Scientist: The starting design is a nanobody against an HNH nuclease domain-containing protein from Streptomyces, possibly just one domain of it.

Target: MGGVSFAPVPDFPRYTVCSDGTLYGWKYARPLKPKRDAGGYLQVDLADRGRRRSVRMHTIVLEAFVGVRPDGREAAHLDGNPTNNDVSNLAWVTHAENIAHRAAHGTKVRGERFWSARLTSDKVRELRRRHTAGESAQSMADEFGVSRHSAWKAATGRSWKHVQ

Starting nanobody: QVQLQESGGGLVQSGGSLRLSCAASRNILSFLFMGWYRQAPGNQRELVASITNLVITDYVDSVKGRFTISRDIAENTVYLQMNSLNPEDTAVYYCKGMQPRRGGQYDYWGKGTQVTVSS

Numbering is sequential along each chain. How does the binder sit?

Colleague: Every structure and binding effect here is a computational prediction, with nothing measured. The binder's Leu32, in CDR1, rests on the target's Phe6, Thr16 and Tyr24, all in strands. CDR2 covers target Phe6, Pro8, Arg14 and Trp26. In CDR3, Met98 and Pro100 lie against target Tyr24, Gln105 hydrogen-bonds to that tyrosine, and Arg102 forms a salt bridge with target Asp86.

Scientist: The first step is Asn53His, in CDR2, where the asparagine touches target Phe6. What happens?

Colleague: Computed binding holds about level. His53 keeps Phe6 and also reaches target Thr16, but the added contact brings no clear benefit. The starting design remains the incumbent.

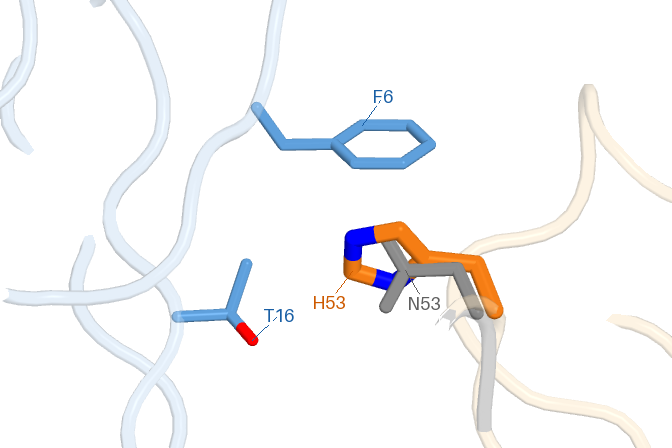
Asn53His beside target Phe6 and Thr16, with the old side chain gray, the new one orange and target residues blue. Only one of the repeated predictions is pictured each time, with dashes for its possible hydrogen bonds; a bond that most other predictions lack is treated as absent in the text.

Scientist: What about Asn53Ser, a smaller residue against the same Phe6?

Colleague: Again, computed binding hardly moves. Serine still touches Phe6, so this contact seems not to need a particular side chain. Asn53 stays.

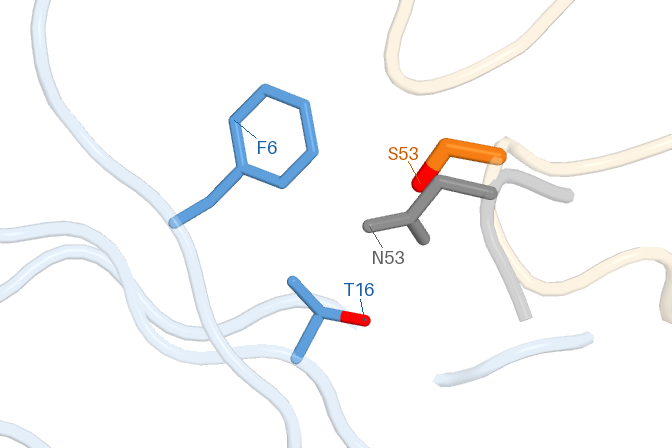
Asn53Ser with target Phe6 and Thr16.

Scientist: Next come Ile56Glu and Arg102Tyr together. Ile56, in CDR2, lies on target Arg14 and Trp26. Arg102 has its salt bridge to Asp86 and a backbone hydrogen bond with target Gly2.

Colleague: Computed binding goes down, and the pair is dropped. No reliable pose emerges. Putting a charge against the tryptophan could hurt, as could losing the salt bridge, but this step cannot separate them.

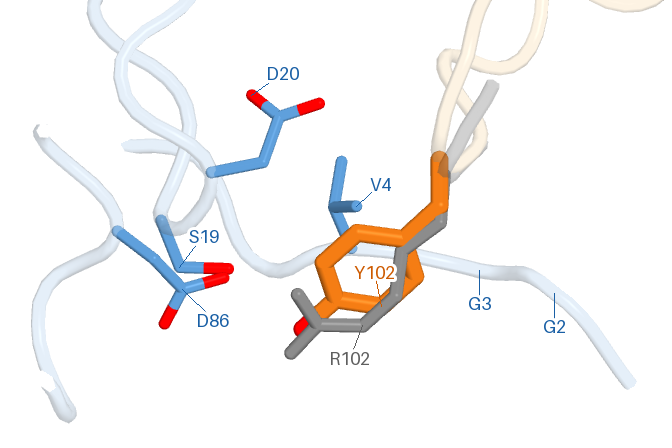
Arg102Tyr near target Gly2, Val4, Asp20 and Asp86.

Scientist: And Phe33Trp, in CDR1? The phenylalanine has no consistent contact with the target.

Colleague: Computed binding goes up, making this the incumbent. Trp33 lies against target Tyr28 and Ala29 and hydrogen-bonds to the backbone of Trp26. The binder's Thr52, Asp58 and Met98 also gain contacts, with Trp26, Lys27 and Ala29 respectively. The larger ring probably bridges the gap to this target loop, and its NH offers a hydrogen bond that phenylalanine cannot make.

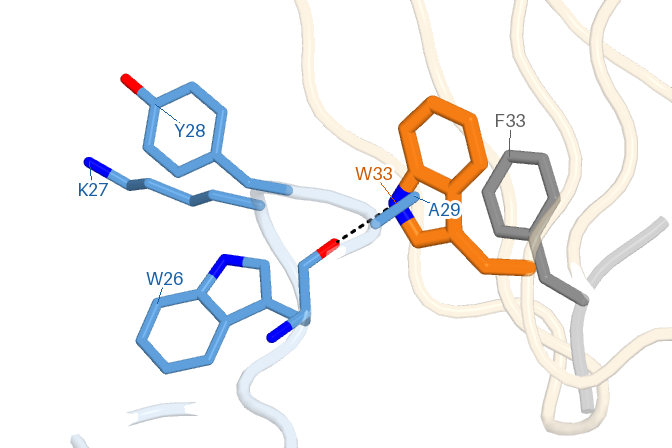
Phe33Trp beside target Trp26, Lys27, Tyr28 and Ala29.

Scientist: Now two CDR3 mutations, Lys96Leu and Gly103Asp. Lys96 only grazes target Ala29, and Gly103 just brushes target Asp20.

Colleague: Computed binding goes down sharply, so neither is kept. The binder has no dependable placement. Asp103 might repel Asp20, or Leu96 might disturb the base of CDR3, and either could be responsible.

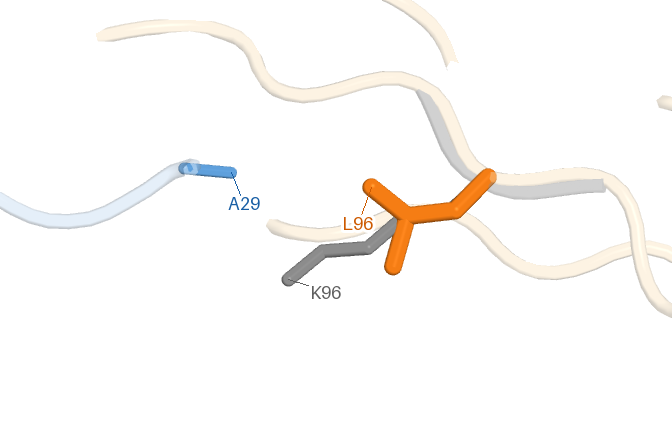
Lys96Leu near target Ala29, with the two designs superimposed.

Scientist: What does Asn53His do with Trp33 present? The asparagine is still on target Phe6.

Colleague: This time computed binding goes down, and Asn53 stays. Histidine again touches Phe6 and Thr16, but the binder's Thr52 loses target Trp26. That contact arrived with Trp33, so histidine may be unsettling the new fit of CDR2.

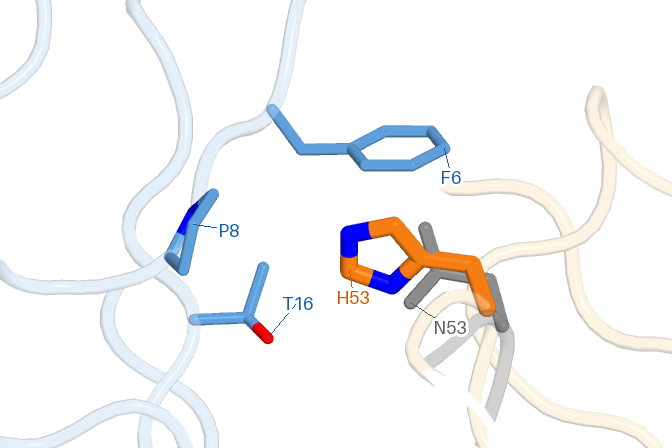
Asn53His with target Phe6, Pro8 and Thr16.

Scientist: Then Leu32Ile, at the leucine resting on target Phe6, Thr16 and Tyr24?

Colleague: Down goes computed binding, by a wide margin, and the pose becomes uncertain. Isoleucine is the same size and similarly hydrophobic, but branches nearer the backbone. I infer that this patch depends on leucine's shape. Leu32 is retained.

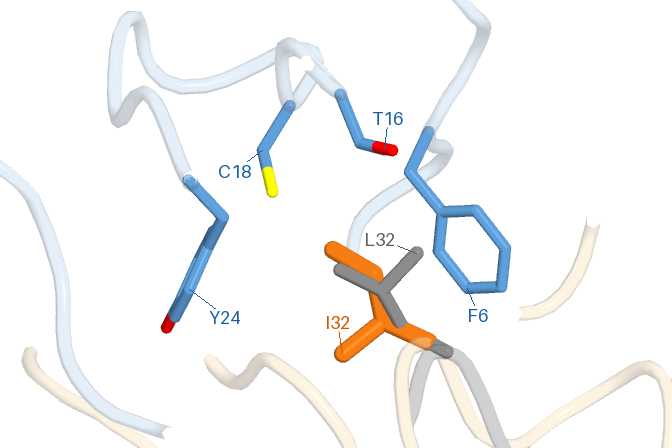
Leu32Ile with target Phe6, Thr16, Cys18 and Tyr24.

Scientist: Ser50, in CDR2, makes only glancing contact with target Trp26 and Lys27. How does Ser50Arg fare?

Colleague: Computed binding goes down steeply, with no convincing pose. Arginine probably needs more room than this spot offers, and it brings positive charge toward the target's Lys27 and Arg14. The serine stays.

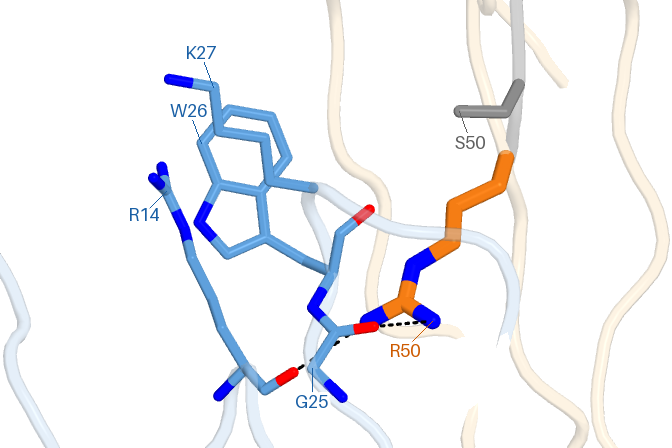
Ser50Arg near target Arg14, Gly25, Trp26 and Lys27.

Scientist: And Gly103Pro on its own, at the glycine that skims target Asp20?

Colleague: Computed binding goes a long way down, leaving the incumbent in place. No pose can be trusted. Glycine allows backbone angles that proline forbids, so CDR3 may need that freedom. This would also fit the earlier pair containing Asp103, without proving the cause there.

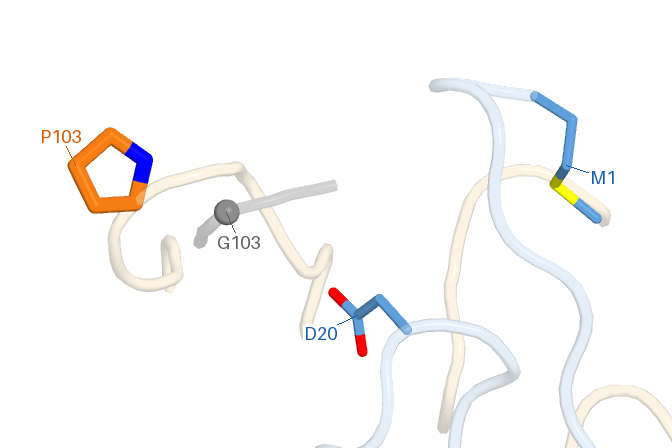
Gly103Pro near target Met1 and Asp20.

Scientist: Next is Asp58Tyr, in CDR2. The aspartate lies against target Trp26 and Lys27.

Colleague: Computed binding goes up substantially, and this becomes the incumbent, with Trp33 and Tyr58. The tyrosine rests on Lys27 and gives up Trp26, while the binder's Trp33 and Ser50 each gain a hydrogen bond to Lys27's backbone. An aromatic ring can lie along lysine's hydrocarbon stem, which may seat the loop better than an opposite charge does.

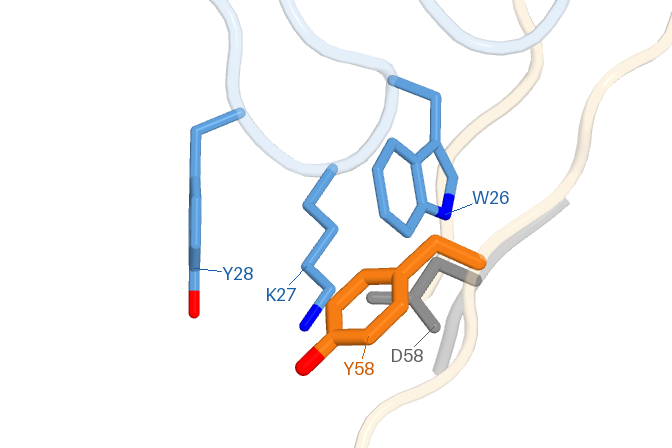
Asp58Tyr beside target Trp26, Lys27 and Tyr28.

Scientist: What about Tyr106Phe, in CDR3, where the tyrosine scarcely reaches target Met1?

Colleague: Computed binding is essentially unchanged. Phe106 has no lasting target contact, and the missing hydroxyl apparently matters little. The incumbent keeps its tyrosine.

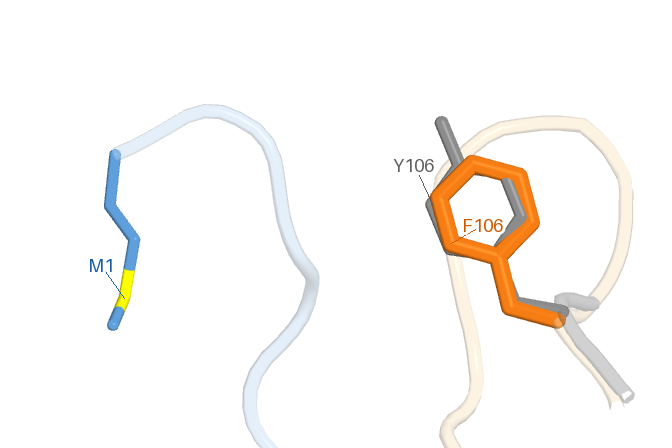
Tyr106Phe near target Met1.

Scientist: Pro100Gln replaces the CDR3 proline that now sits on target Phe6, Cys18 and Tyr24. What follows?

Colleague: A large loss: computed binding goes down, and the mutation is discarded. The binder takes a different pose, with Gln100 touching target Val66 and hydrogen-bonding to the backbone of Leu90. Proline likely both stiffens the loop and fits the original hydrophobic patch, jobs poorly suited to a flexible polar residue.

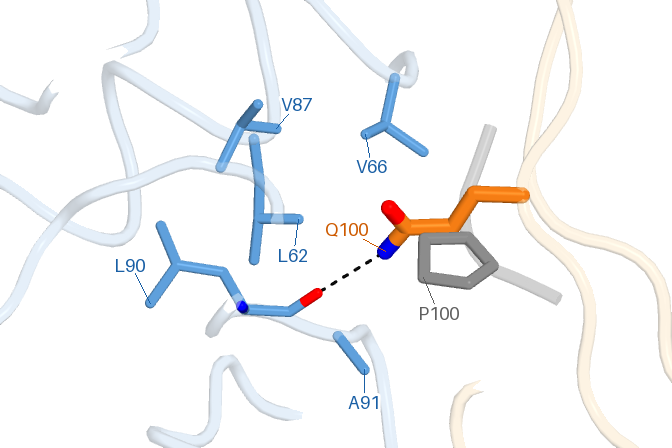
Pro100Gln with target Leu62, Val66, Val87, Leu90 and Ala91, the two binders superimposed.

Scientist: How about Ser30Leu, in CDR1? The serine is just within reach of target Phe6.

Colleague: Computed binding stays about where it is, so Ser30 remains. Leucine finds no stable contact, and a hydrophobic side chain presumably adds little without a surface to cover.

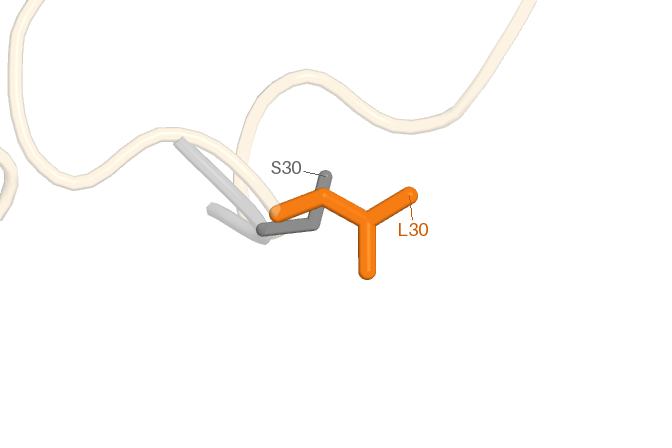
Close-up of Ser30Leu, with no target residue near enough to draw.

Scientist: Now Tyr58Lys, replacing the ring on target Lys27.

Colleague: Computed binding goes down heavily, and the pose is no longer well defined. Lysine removes the flat packing surface and sets one positive charge beside another. That could explain why it does poorly where aspartate is tolerated and tyrosine is preferred. Tyr58 stays.

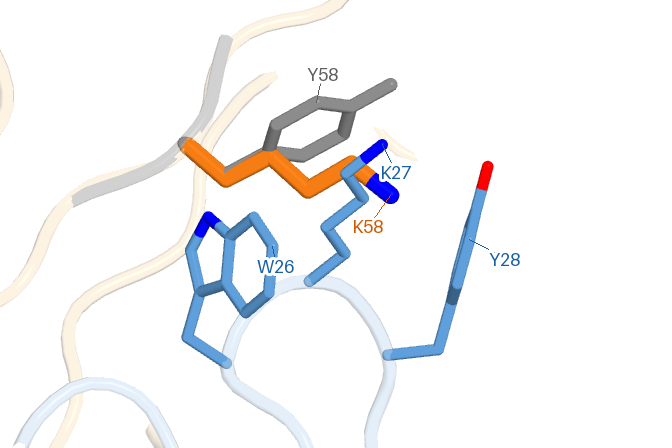
Tyr58Lys with target Trp26, Lys27 and Tyr28, the two designs superimposed.

Scientist: And Ile56Val, trimming the side chain on target Arg14 and Trp26?

Colleague: There is no real change in computed binding. Valine keeps both contacts, suggesting that a slightly smaller branched hydrophobic residue suffices. The incumbent keeps Ile56.

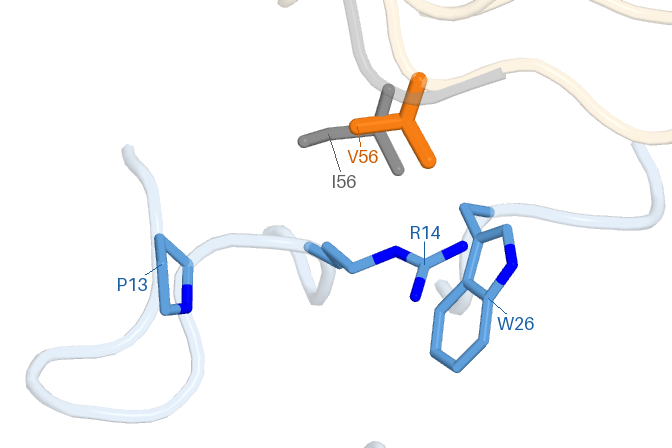
Ile56Val with target Pro13, Arg14 and Trp26.

Scientist: Leu32Pro comes with Thr57Ser. Leu32 covers target Phe6, Thr16 and Tyr24, while Thr57, in CDR2, has marginal contact with target Trp26.

Colleague: Computed binding goes far down, and both are dropped. The pose shifts, Pro32 holds only Phe6, and Ser57 has no regular contact. Given the isoleucine result, I suspect the loss of leucine's fit, though this step does not isolate it.

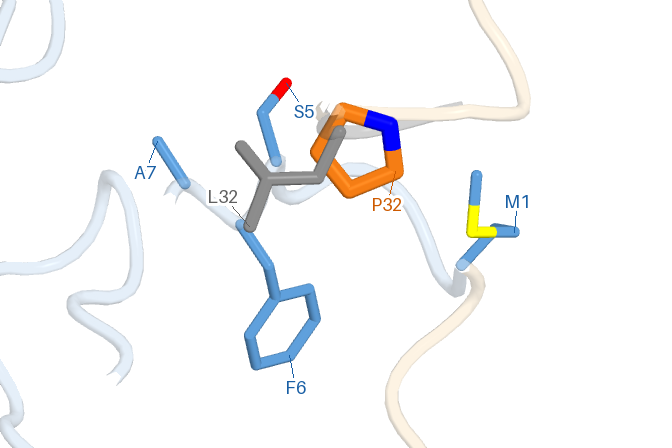
Leu32Pro with target Met1, Ser5, Phe6 and Ala7, the two binders superimposed.

Scientist: What about Asn53His together with Leu54Gly? In the incumbent, Asn53 only brushes target Phe6, and Leu54 rests on target Pro8.

Colleague: Computed binding goes up, and the pair joins the incumbent. His53 sits against Phe6, Gly54 has no persistent contact, and the binder's Pro100 loses target Tyr24. Those contacts do not explain the gain. Glycine might let CDR2 bend to accommodate histidine, which alone was neutral or harmful in earlier designs. But Leu54Gly is never tried alone, so neither mutation can take the credit.

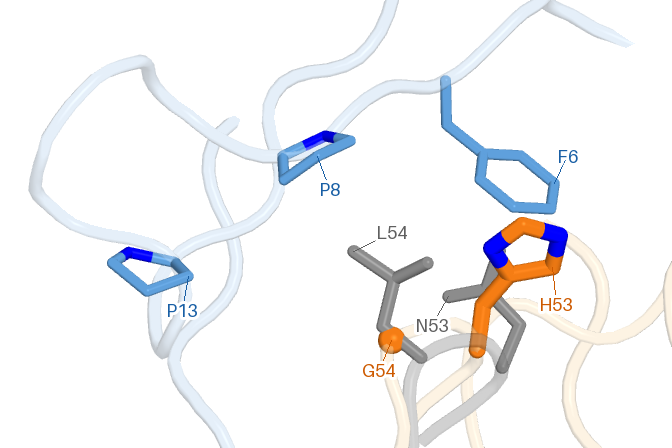
Asn53His and Leu54Gly near target Phe6, Pro8 and Pro13.

Scientist: Which design is best overall?

Colleague: That one, carrying Phe33Trp, Asn53His, Leu54Gly and Asp58Tyr. Its computed binding is far above the start's, and its interface is predicted with confidence.

Final nanobody: QVQLQESGGGLVQSGGSLRLSCAASRNILSFLWMGWYRQAPGNQRELVASITHGVITYYVDSVKGRFTISRDIAENTVYLQMNSLNPEDTAVYYCKGMQPRRGGQYDYWGKGTQVTVSS

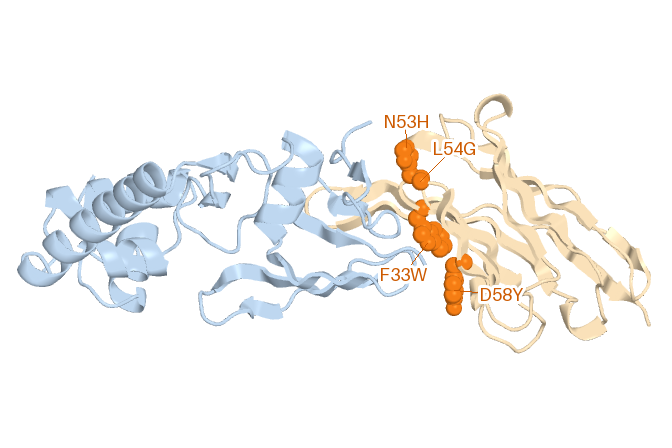
The whole final complex, with the target pale blue, the binder pale orange and the side chains that differ from the start as orange spheres.

Scientist: So what does this target want from a binder?

Colleague: The predictions favor covering two neighboring surfaces. On the target's strands, around Phe6, Thr16, Cys18 and Tyr24, they favor closely fitting nonpolar residues: the binder's Leu32 and Pro100, supported by Met98. Along the target loop from Trp26 to Ala29, they favor aromatic packing from Trp33 and Tyr58, with Trp33 and a small Ser50 hydrogen-bonding to the target's backbone. Isoleucine or valine serves at binder position 56, and Thr52 and the framework's Leu47 add packing on that loop.

The best design also keeps Gln105's hydrogen bonds to target Tyr24 and Ala29 and Arg102's salt bridge to Asp86, though neither residue is tested alone. His53 is favored only in company with Gly54, and the mutations at binder positions 30 and 106 make little difference.

The predictions argue against reshaping Leu32, putting glutamine at 100, placing long positive side chains at 50 or 58, or stiffening Gly103. Even a residue that hardly meets the target may be needed for its small size or flexibility.